# Shaping a Minibinder Against a Halobacterial Plasmid Stabilization Protein

The binder covers a surface made mostly of loops on a plasmid stabilization protein from Halobacteria. A nonpolar patch of valine, phenylalanine and proline lies among polar and acidic side chains, with a helical serine and arginine at one edge.

Target sequence: MNRSRTTRRVLLAGGAAAFGAAIAGCTGDSDSGSGSGSGDDNAVMAGTRNQPTAFVPEELEVSAGTTVTWEWGTDNHNIHVQNQPEGADWPGESEVFNEGHEYSYTFEIPGTYEYICQPHASRGMAGAIVVEE

Starting binder, 85 residues: NREARRRKDEKLAEMDRMSPEELERNFERLFDRVEDLADLSDEDYDDYEANLWAIRQLRKHPSERLFRLVIHNIRKFFYRILAKL

A model of the two together, with the target as the first chain:
Amino acid sequence: MNRSRTTRRVLLAGGAAAFGAAIAGCTGDSDSGSGSGSGDDNAVMAGTRNQPTAFVPEELEVSAGTTVTWEWGTDNHNIHVQNQPEGADWPGESEVFNEGHEYSYTFEIPGTYEYICQPHASRGMAGAIVVEE
Amino acid sequence: NREARRRKDEKLAEMDRMSPEELERNFERLFDRVEDLADLSDEDYDDYEANLWAIRQLRKHPSERLFRLVIHNIRKFFYRILAKL
């Protein structure tokens, strides 16, 4: 007898992706040094041990001219650009990579850049870079 | 069942020789069989969807790098699920 497709495809058929809603806590209590924030506040994890299908932080603010680095902490992620300012041509990192990959991009044009991980889109794995003048 | 598990291990080992199209069909078929045998979590279904997406990307834009990545991820997925049996 055929098993119900409901069990096999709950997540696929549901399509109930909670885009970007899952984890908000971008305001870290990371009291790491009263300092200068000397440059590596500009990193995003593509998956971590505790949040394997999330970009952390989900939203990152930088000034124009800043290089942002993504570090893959878990497997099976890409960066697919959903939205970006007029005139910007950020390609993202459209190919899929696993843990250990790094990708960097320097953002010149102010505005909001929105992106997703396509393999995990149904889990709402999404992020944004807010570039200030 | 040990014999069914052994046959699944053999199928996983043969994936290096499959075309992307064969890989998609065999991935779906193998998942259907283990779904009947294992108590899968929502995370398991999410991982199934993510792997299927990557296989479909491999079909659209074949590359040796993506092929090896997809094979690695599929094997890791099924070994985790087979451990539940």

The binder's third helix meets the target from Gln118 to Arg123, while its fourth lies along Glu95 to Asn98 and reaches Asp75. All structures and binding effects described here are computed, not measured in a laboratory. Each design mutates the best binder so far, called the template, and is compared with it.

## Design 1: D36E/N73R

Binder Asp36, in helix 2, has no lasting target contact, while Asn73, in helix 4, hydrogen-bonds to the target's Asn98. The variant's predicted affinity appears far lower than the template's, and no reliable complex emerges. Arginine may be too long for a hydrogen bond suited to a short amide, although neither mutation is tested alone.

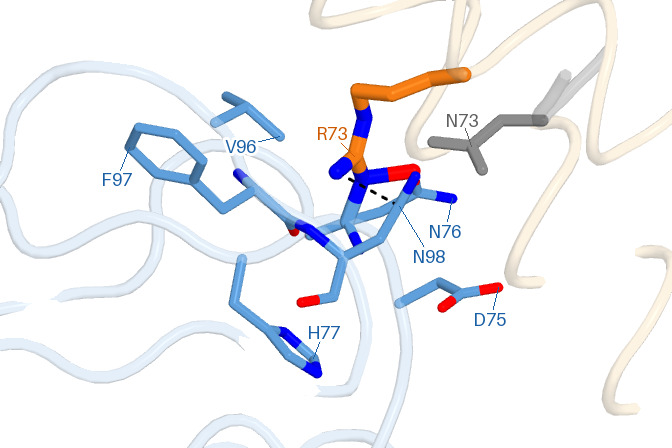
N73R near target Asp75, Asn76 and Asn98, with the old side chain gray, the new one orange and target residues blue. In every panel, a dashed line is a polar contact in that particular model; a bond that most other predictions lack is treated as absent in the text.

## Design 2: L69M/K76H

Binder Leu69 rests against the target's Val96, Phe97 and Asn98, and Lys76 forms a salt bridge with target Asp75. Introducing L69M/K76H sharply decreases predicted affinity, leaving the binding geometry uncertain. Histidine is shorter than lysine and mostly uncharged, so it probably cannot keep the bridge. Flexible methionine may also fit less snugly than leucine.

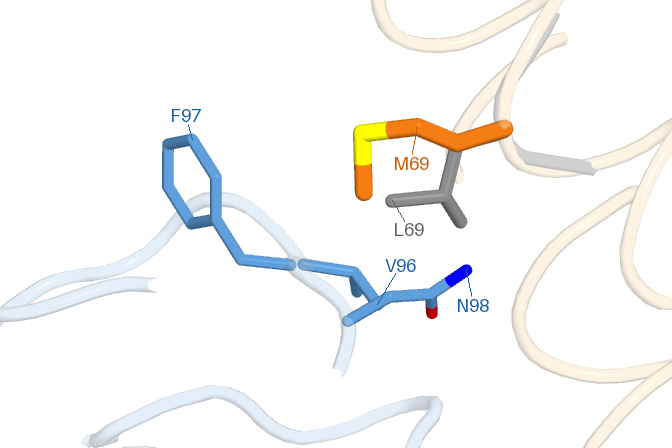
L69M, overlaid on the template's pose, beside target Val96, Phe97 and Asn98.

## Design 3: A50F/L69M

Binder Ala50, in helix 3, touches the target's Pro119 and His120, while Leu69 covers Val96 to Asn98. The variant's affinity is estimated to be far below the template's, with no dependable pose. A phenyl ring may not fit where a methyl group already reaches the target, but L69M could share the blame.

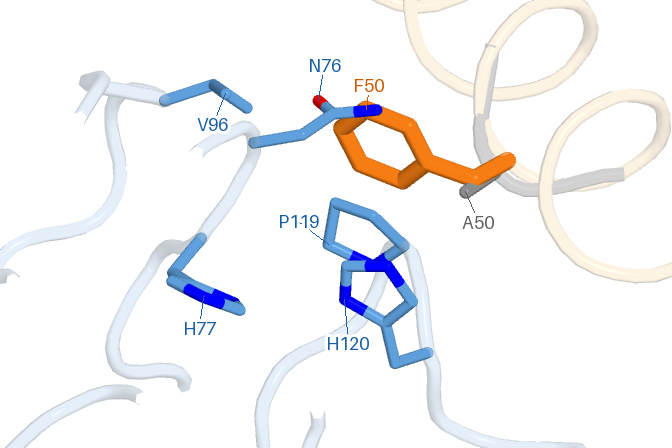
A50F, overlaid on the template's pose, near target Asn76, Pro119 and His120.

## Design 4: R65K

Binder Arg65, in helix 4, forms a salt bridge with target Glu95, hydrogen-bonds to the backbone of Val96 and lies against Phe97. Predicted affinity following R65K turns out much lower, and the binder cannot be placed with confidence. Lysine keeps the charge, so the loss suggests a need for arginine's flat guanidinium group, which can engage several partners at once.

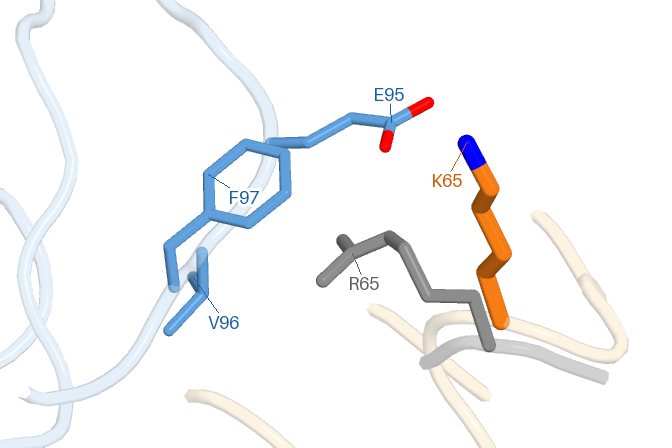
R65K beside target Glu95, Val96 and Phe97.

## Design 5: D46S

Binder Asp46, in helix 3, presses against target Arg123 and forms a salt bridge with it. The binder bearing D46S is predicted to stick to the target better than the template. Ser46 still touches Arg123 and now hydrogen-bonds to it. An exposed salt bridge often contributes little, and a small hydroxyl may suit this edge at a lower cost in shedding water. This design becomes the template.

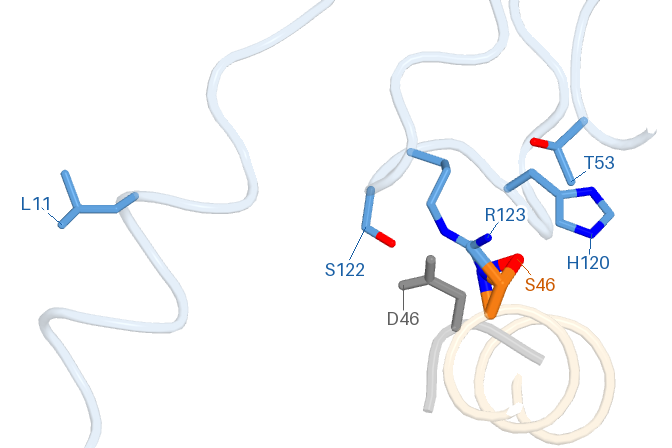
D46S near target Thr53, His120 and Arg123.

## Design 6: D42N/E43F/E49N

Binder Asp42 and Glu43 only graze target Arg123, while Glu49 hydrogen-bonds to Ser122. The variant's computed affinity appears lower than the template's. Positions 42 and 43 lose contact, and Asn49 merely brushes Ser122, Pro119 and the target's N-terminal segment. Binder Asp32, Glu35 and Asp36 gain salt bridges to that segment's Arg9, Arg8 and Arg5, respectively. These evidently do not compensate, perhaps because the Ser122 hydrogen bond and three negative charges near Arg123 are gone.

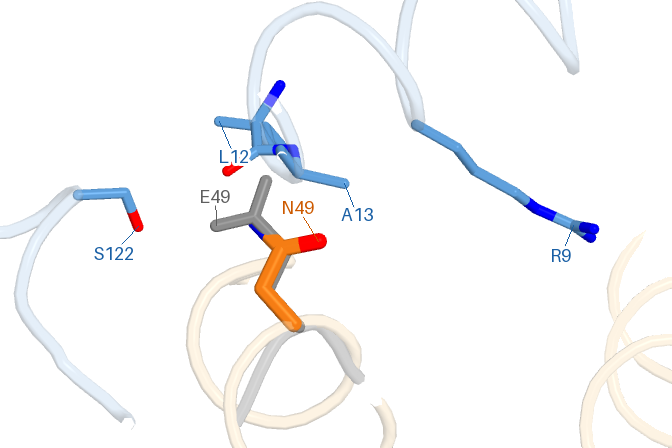
E49N near target Arg9, Leu12, Ala13 and Ser122, with the template overlaid on the new pose.

## Design 7: E49A/A50E/L69I

In the template, Glu49 bonds to target Ser122, Ala50 sits against Pro119 and His120, and Leu69 covers Val96 to Asn98. Introducing these mutations greatly decreases predicted affinity and yields no convincing complex. Any could be responsible: alanine cannot make the side-chain hydrogen bond, glutamate brings charge into a close contact, and isoleucine branches nearer the backbone than leucine.

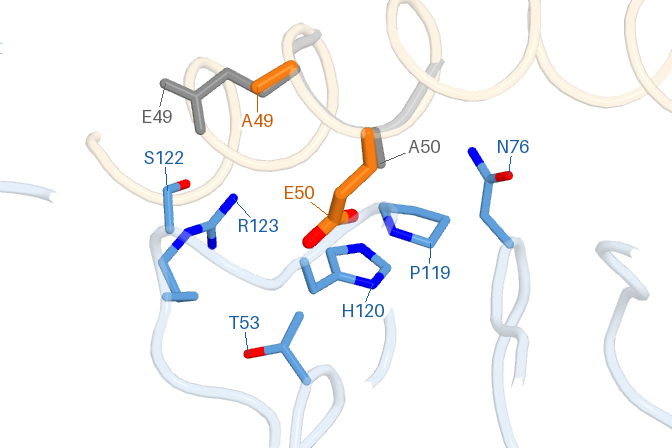
A50E and E49A, overlaid on the template's pose, near target Pro119, His120, Ser122 and Arg123.

## Design 8: F27Y/D36E/F67R

Binder Phe27 and Asp36, in helix 2, and Phe67, in helix 4, make no sustained contact with the target. The variant's affinity is estimated to be higher than the template's. The new residues also stay clear of the target, so contacts do not explain the gain; an effect on the binder's own fold is possible. All three mutations enter the template. That D36E is tolerated here points to N73R as the likelier problem in Design 1.

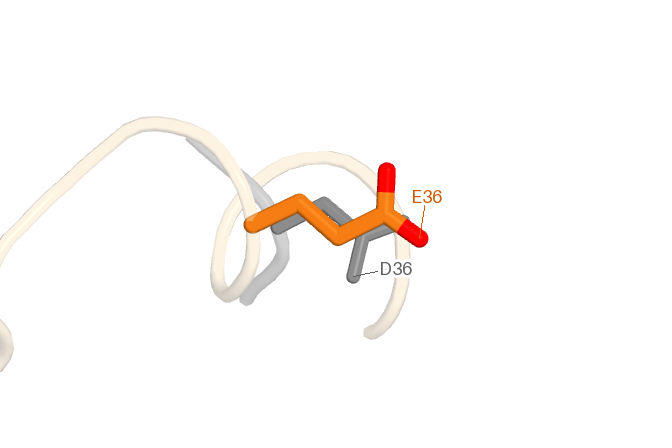
D36E, with no target residue close enough to be drawn.

## Design 9: D42S/A50M/L69A

Binder Asp42 skims target Arg123, Ala50 now nestles against Asn76, Pro119 and His120, and Leu69 still covers Val96 to Asn98. Predicted affinity following these mutations turns out far lower, without a trustworthy pose. Methionine may crowd position 50 while alanine leaves a gap at 69, though their effects cannot be separated from each other or from D42S.

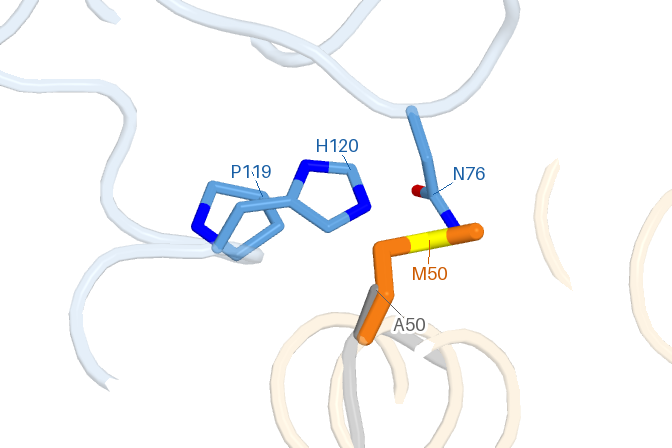
A50M, overlaid on the template's pose, beside target Asn76, Pro119 and His120.

## Design 10: S46W/A54Y/L69I

Binder Ser46 lies against target Arg123, Ala54 lightly touches Asn76, and Leu69 rests on Val96 to Asn98. The binder bearing these mutations is expected to stick far worse than the template, and its placement is unresolved. Two large rings replacing small side chains may hold helix 3 away from the target, and L69I may disturb the packing of helix 4.

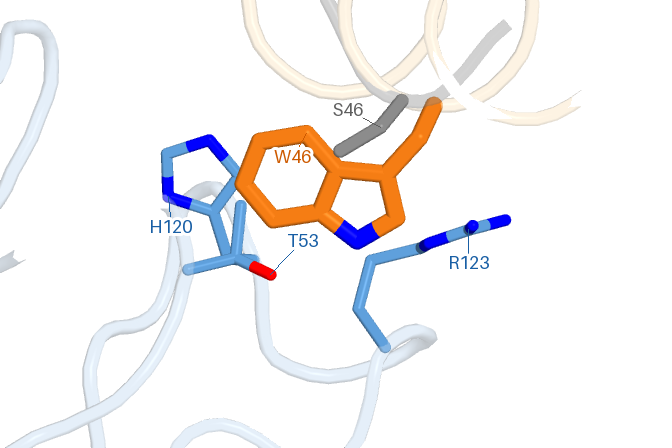
S46W, overlaid on the template's pose, near target Thr53, His120 and Arg123.

## Design 11: R65K

This mutation recurs on the current template, where Arg65 still engages target Glu95, Phe97 and the Val96 backbone. The variant's predicted affinity appears far lower than the template's. This time the contacts can be read: Lys65 keeps the salt bridge and the Phe97 contact but loses the backbone hydrogen bond. That bond is therefore a likely part of arginine's advantage.

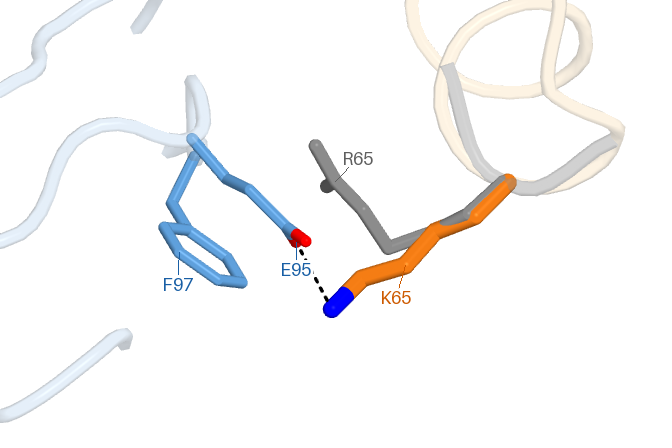
R65K beside target Glu95 and Phe97, with the template overlaid on the new pose.

## Design 12: W53F

Binder Trp53, in helix 3, lies over the target's Val96, Gln118 and Pro119. Introducing W53F leaves predicted affinity about unchanged. Phe53 touches the same residues, and binder Gln57 gains hydrogen bonds to the backbone of target Ser94 and Val96. The smaller ring seems to cover this patch adequately. With no clear gain, the template keeps tryptophan.

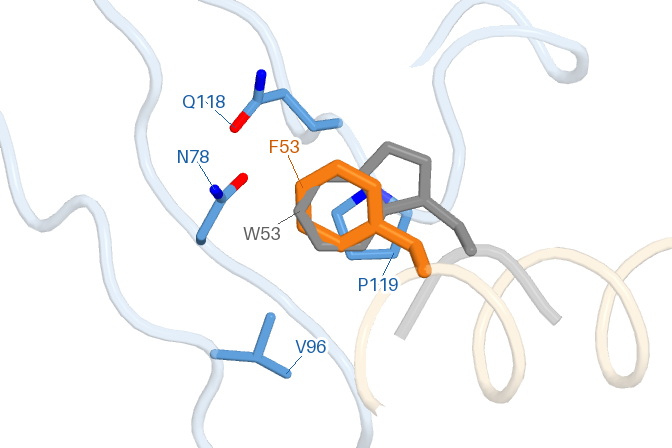
W53F near target Val96, Gln118 and Pro119.

## Design 13: R65W

Binder Arg65 combines polar bonds to target Glu95 and Val96 with packing against Phe97. The R65W variant's affinity is estimated to be far below the template's, and no credible pose is found. Tryptophan offers a flat surface but no charge. Together with the lysine results, this suggests that the site needs arginine's combination of charge, shape and hydrogen-bond donors.

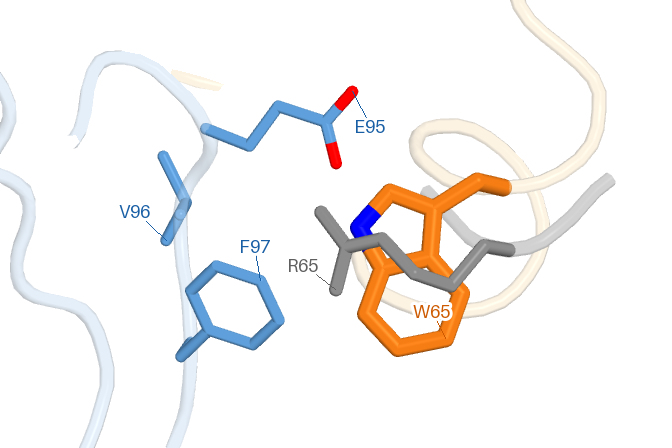
R65W beside target Glu95, Val96 and Phe97.

## Design 14: S46D/W53L/K76H

Binder Ser46 touches target Arg123, Trp53 covers Val96, Gln118 and Pro119, and Lys76 pairs with Asp75. Predicted affinity following these mutations turns out much lower, with no well-defined complex. S46D undoes an earlier gain, but the starting binder docks with aspartate there. The loss of the aromatic ring, the Asp75 salt bridge or both thus probably contributes.

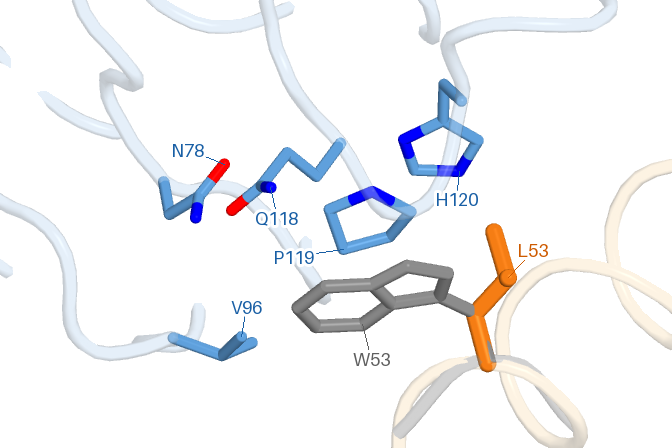
W53L, overlaid on the template's pose, near target Val96, Gln118 and Pro119.

## Design 15: L30F/L58W

Binder Leu30, in helix 2, and Leu58, in helix 3, have no persistent target contacts. The binder bearing L30F/L58W is predicted to stick better than the template. Neither new ring settles against the target, but binder Gln57 gains hydrogen bonds to the backbone of target Ser94 and Val96. The larger residues may adjust how the helices pack together. The same bonds bring no clear gain in Design 12, however, so they may not be the whole explanation. Both mutations enter the template.

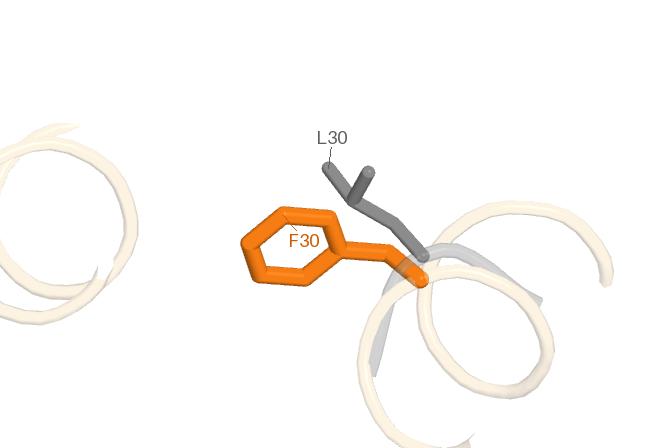
L30F, with the template overlaid on the new pose and no target residue close enough to be drawn.

## Design 16: K11F

Binder Lys11, in helix 1, makes no regular contact with the target. The K11F variant's predicted affinity appears about the same as the template's. Phe11 likewise stays off the target, which probably explains the lack of effect, and the mutation is not kept.

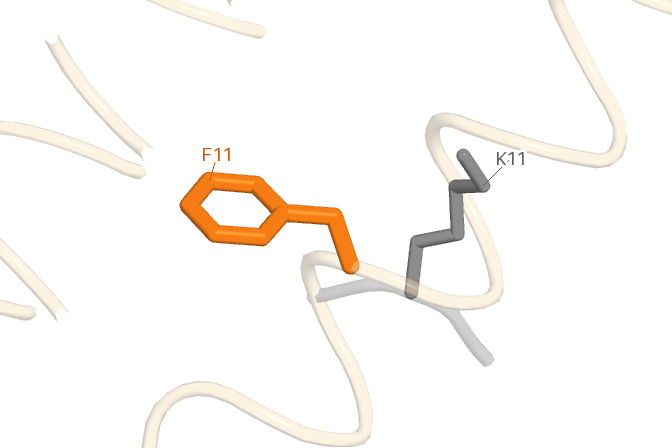
K11F, with no target residue close enough to be drawn.

## What the target wants from a binder

The best binder is Design 15, which carries F27Y/L30F/D36E/D46S/L58W/F67R. It has a confidently modelled interface and is predicted to bind far better than the starting design.

Final sequence: NREARRRKDEKLAEMDRMSPEELERNYERFFDRVEELADLSDEDYSDYEANLWAIRQWRKHPSERLRRLVIHNIRKFFYRILAKL

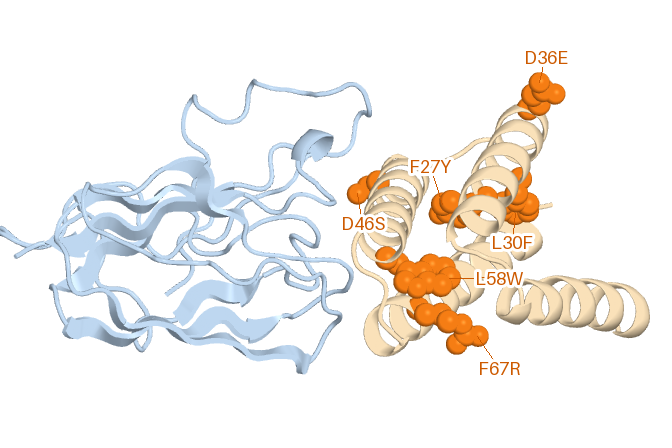
The final complex, with the target pale blue, the binder pale orange and side chains that differ from the start shown as orange spheres.

On binder helix 4, the predictions most clearly favor Arg65, which engages target Glu95, Phe97 and the Val96 backbone. They also support keeping Leu69 against Val96 to Asn98, Asn73 bonded to Asn76 and Asn98, and Lys76 paired with Asp75, although these three positions are only mutated alongside others.

On helix 3, they favor an aromatic ring at 53, either tryptophan or phenylalanine, over target Val96, Gln118 and Pro119, and serine over aspartate at 46, beside Arg123. Combined mutations suggest keeping Ala50 small and retaining Glu49, which in the final model bonds to both Ser122 and Arg123. Binder Asn51 and Gln57 add hydrogen bonds to target Asn76 and to the Ser94 and Val96 backbone, respectively.

Five of the six retained mutations lie outside the interface, so positions that may support the fold deserve attention too. Within the interface, the predictions argue against replacing Arg65, even with lysine, and more tentatively against reshaping Leu69, removing the charge at 76 or adding bulk at 46, 50, 54 and 73.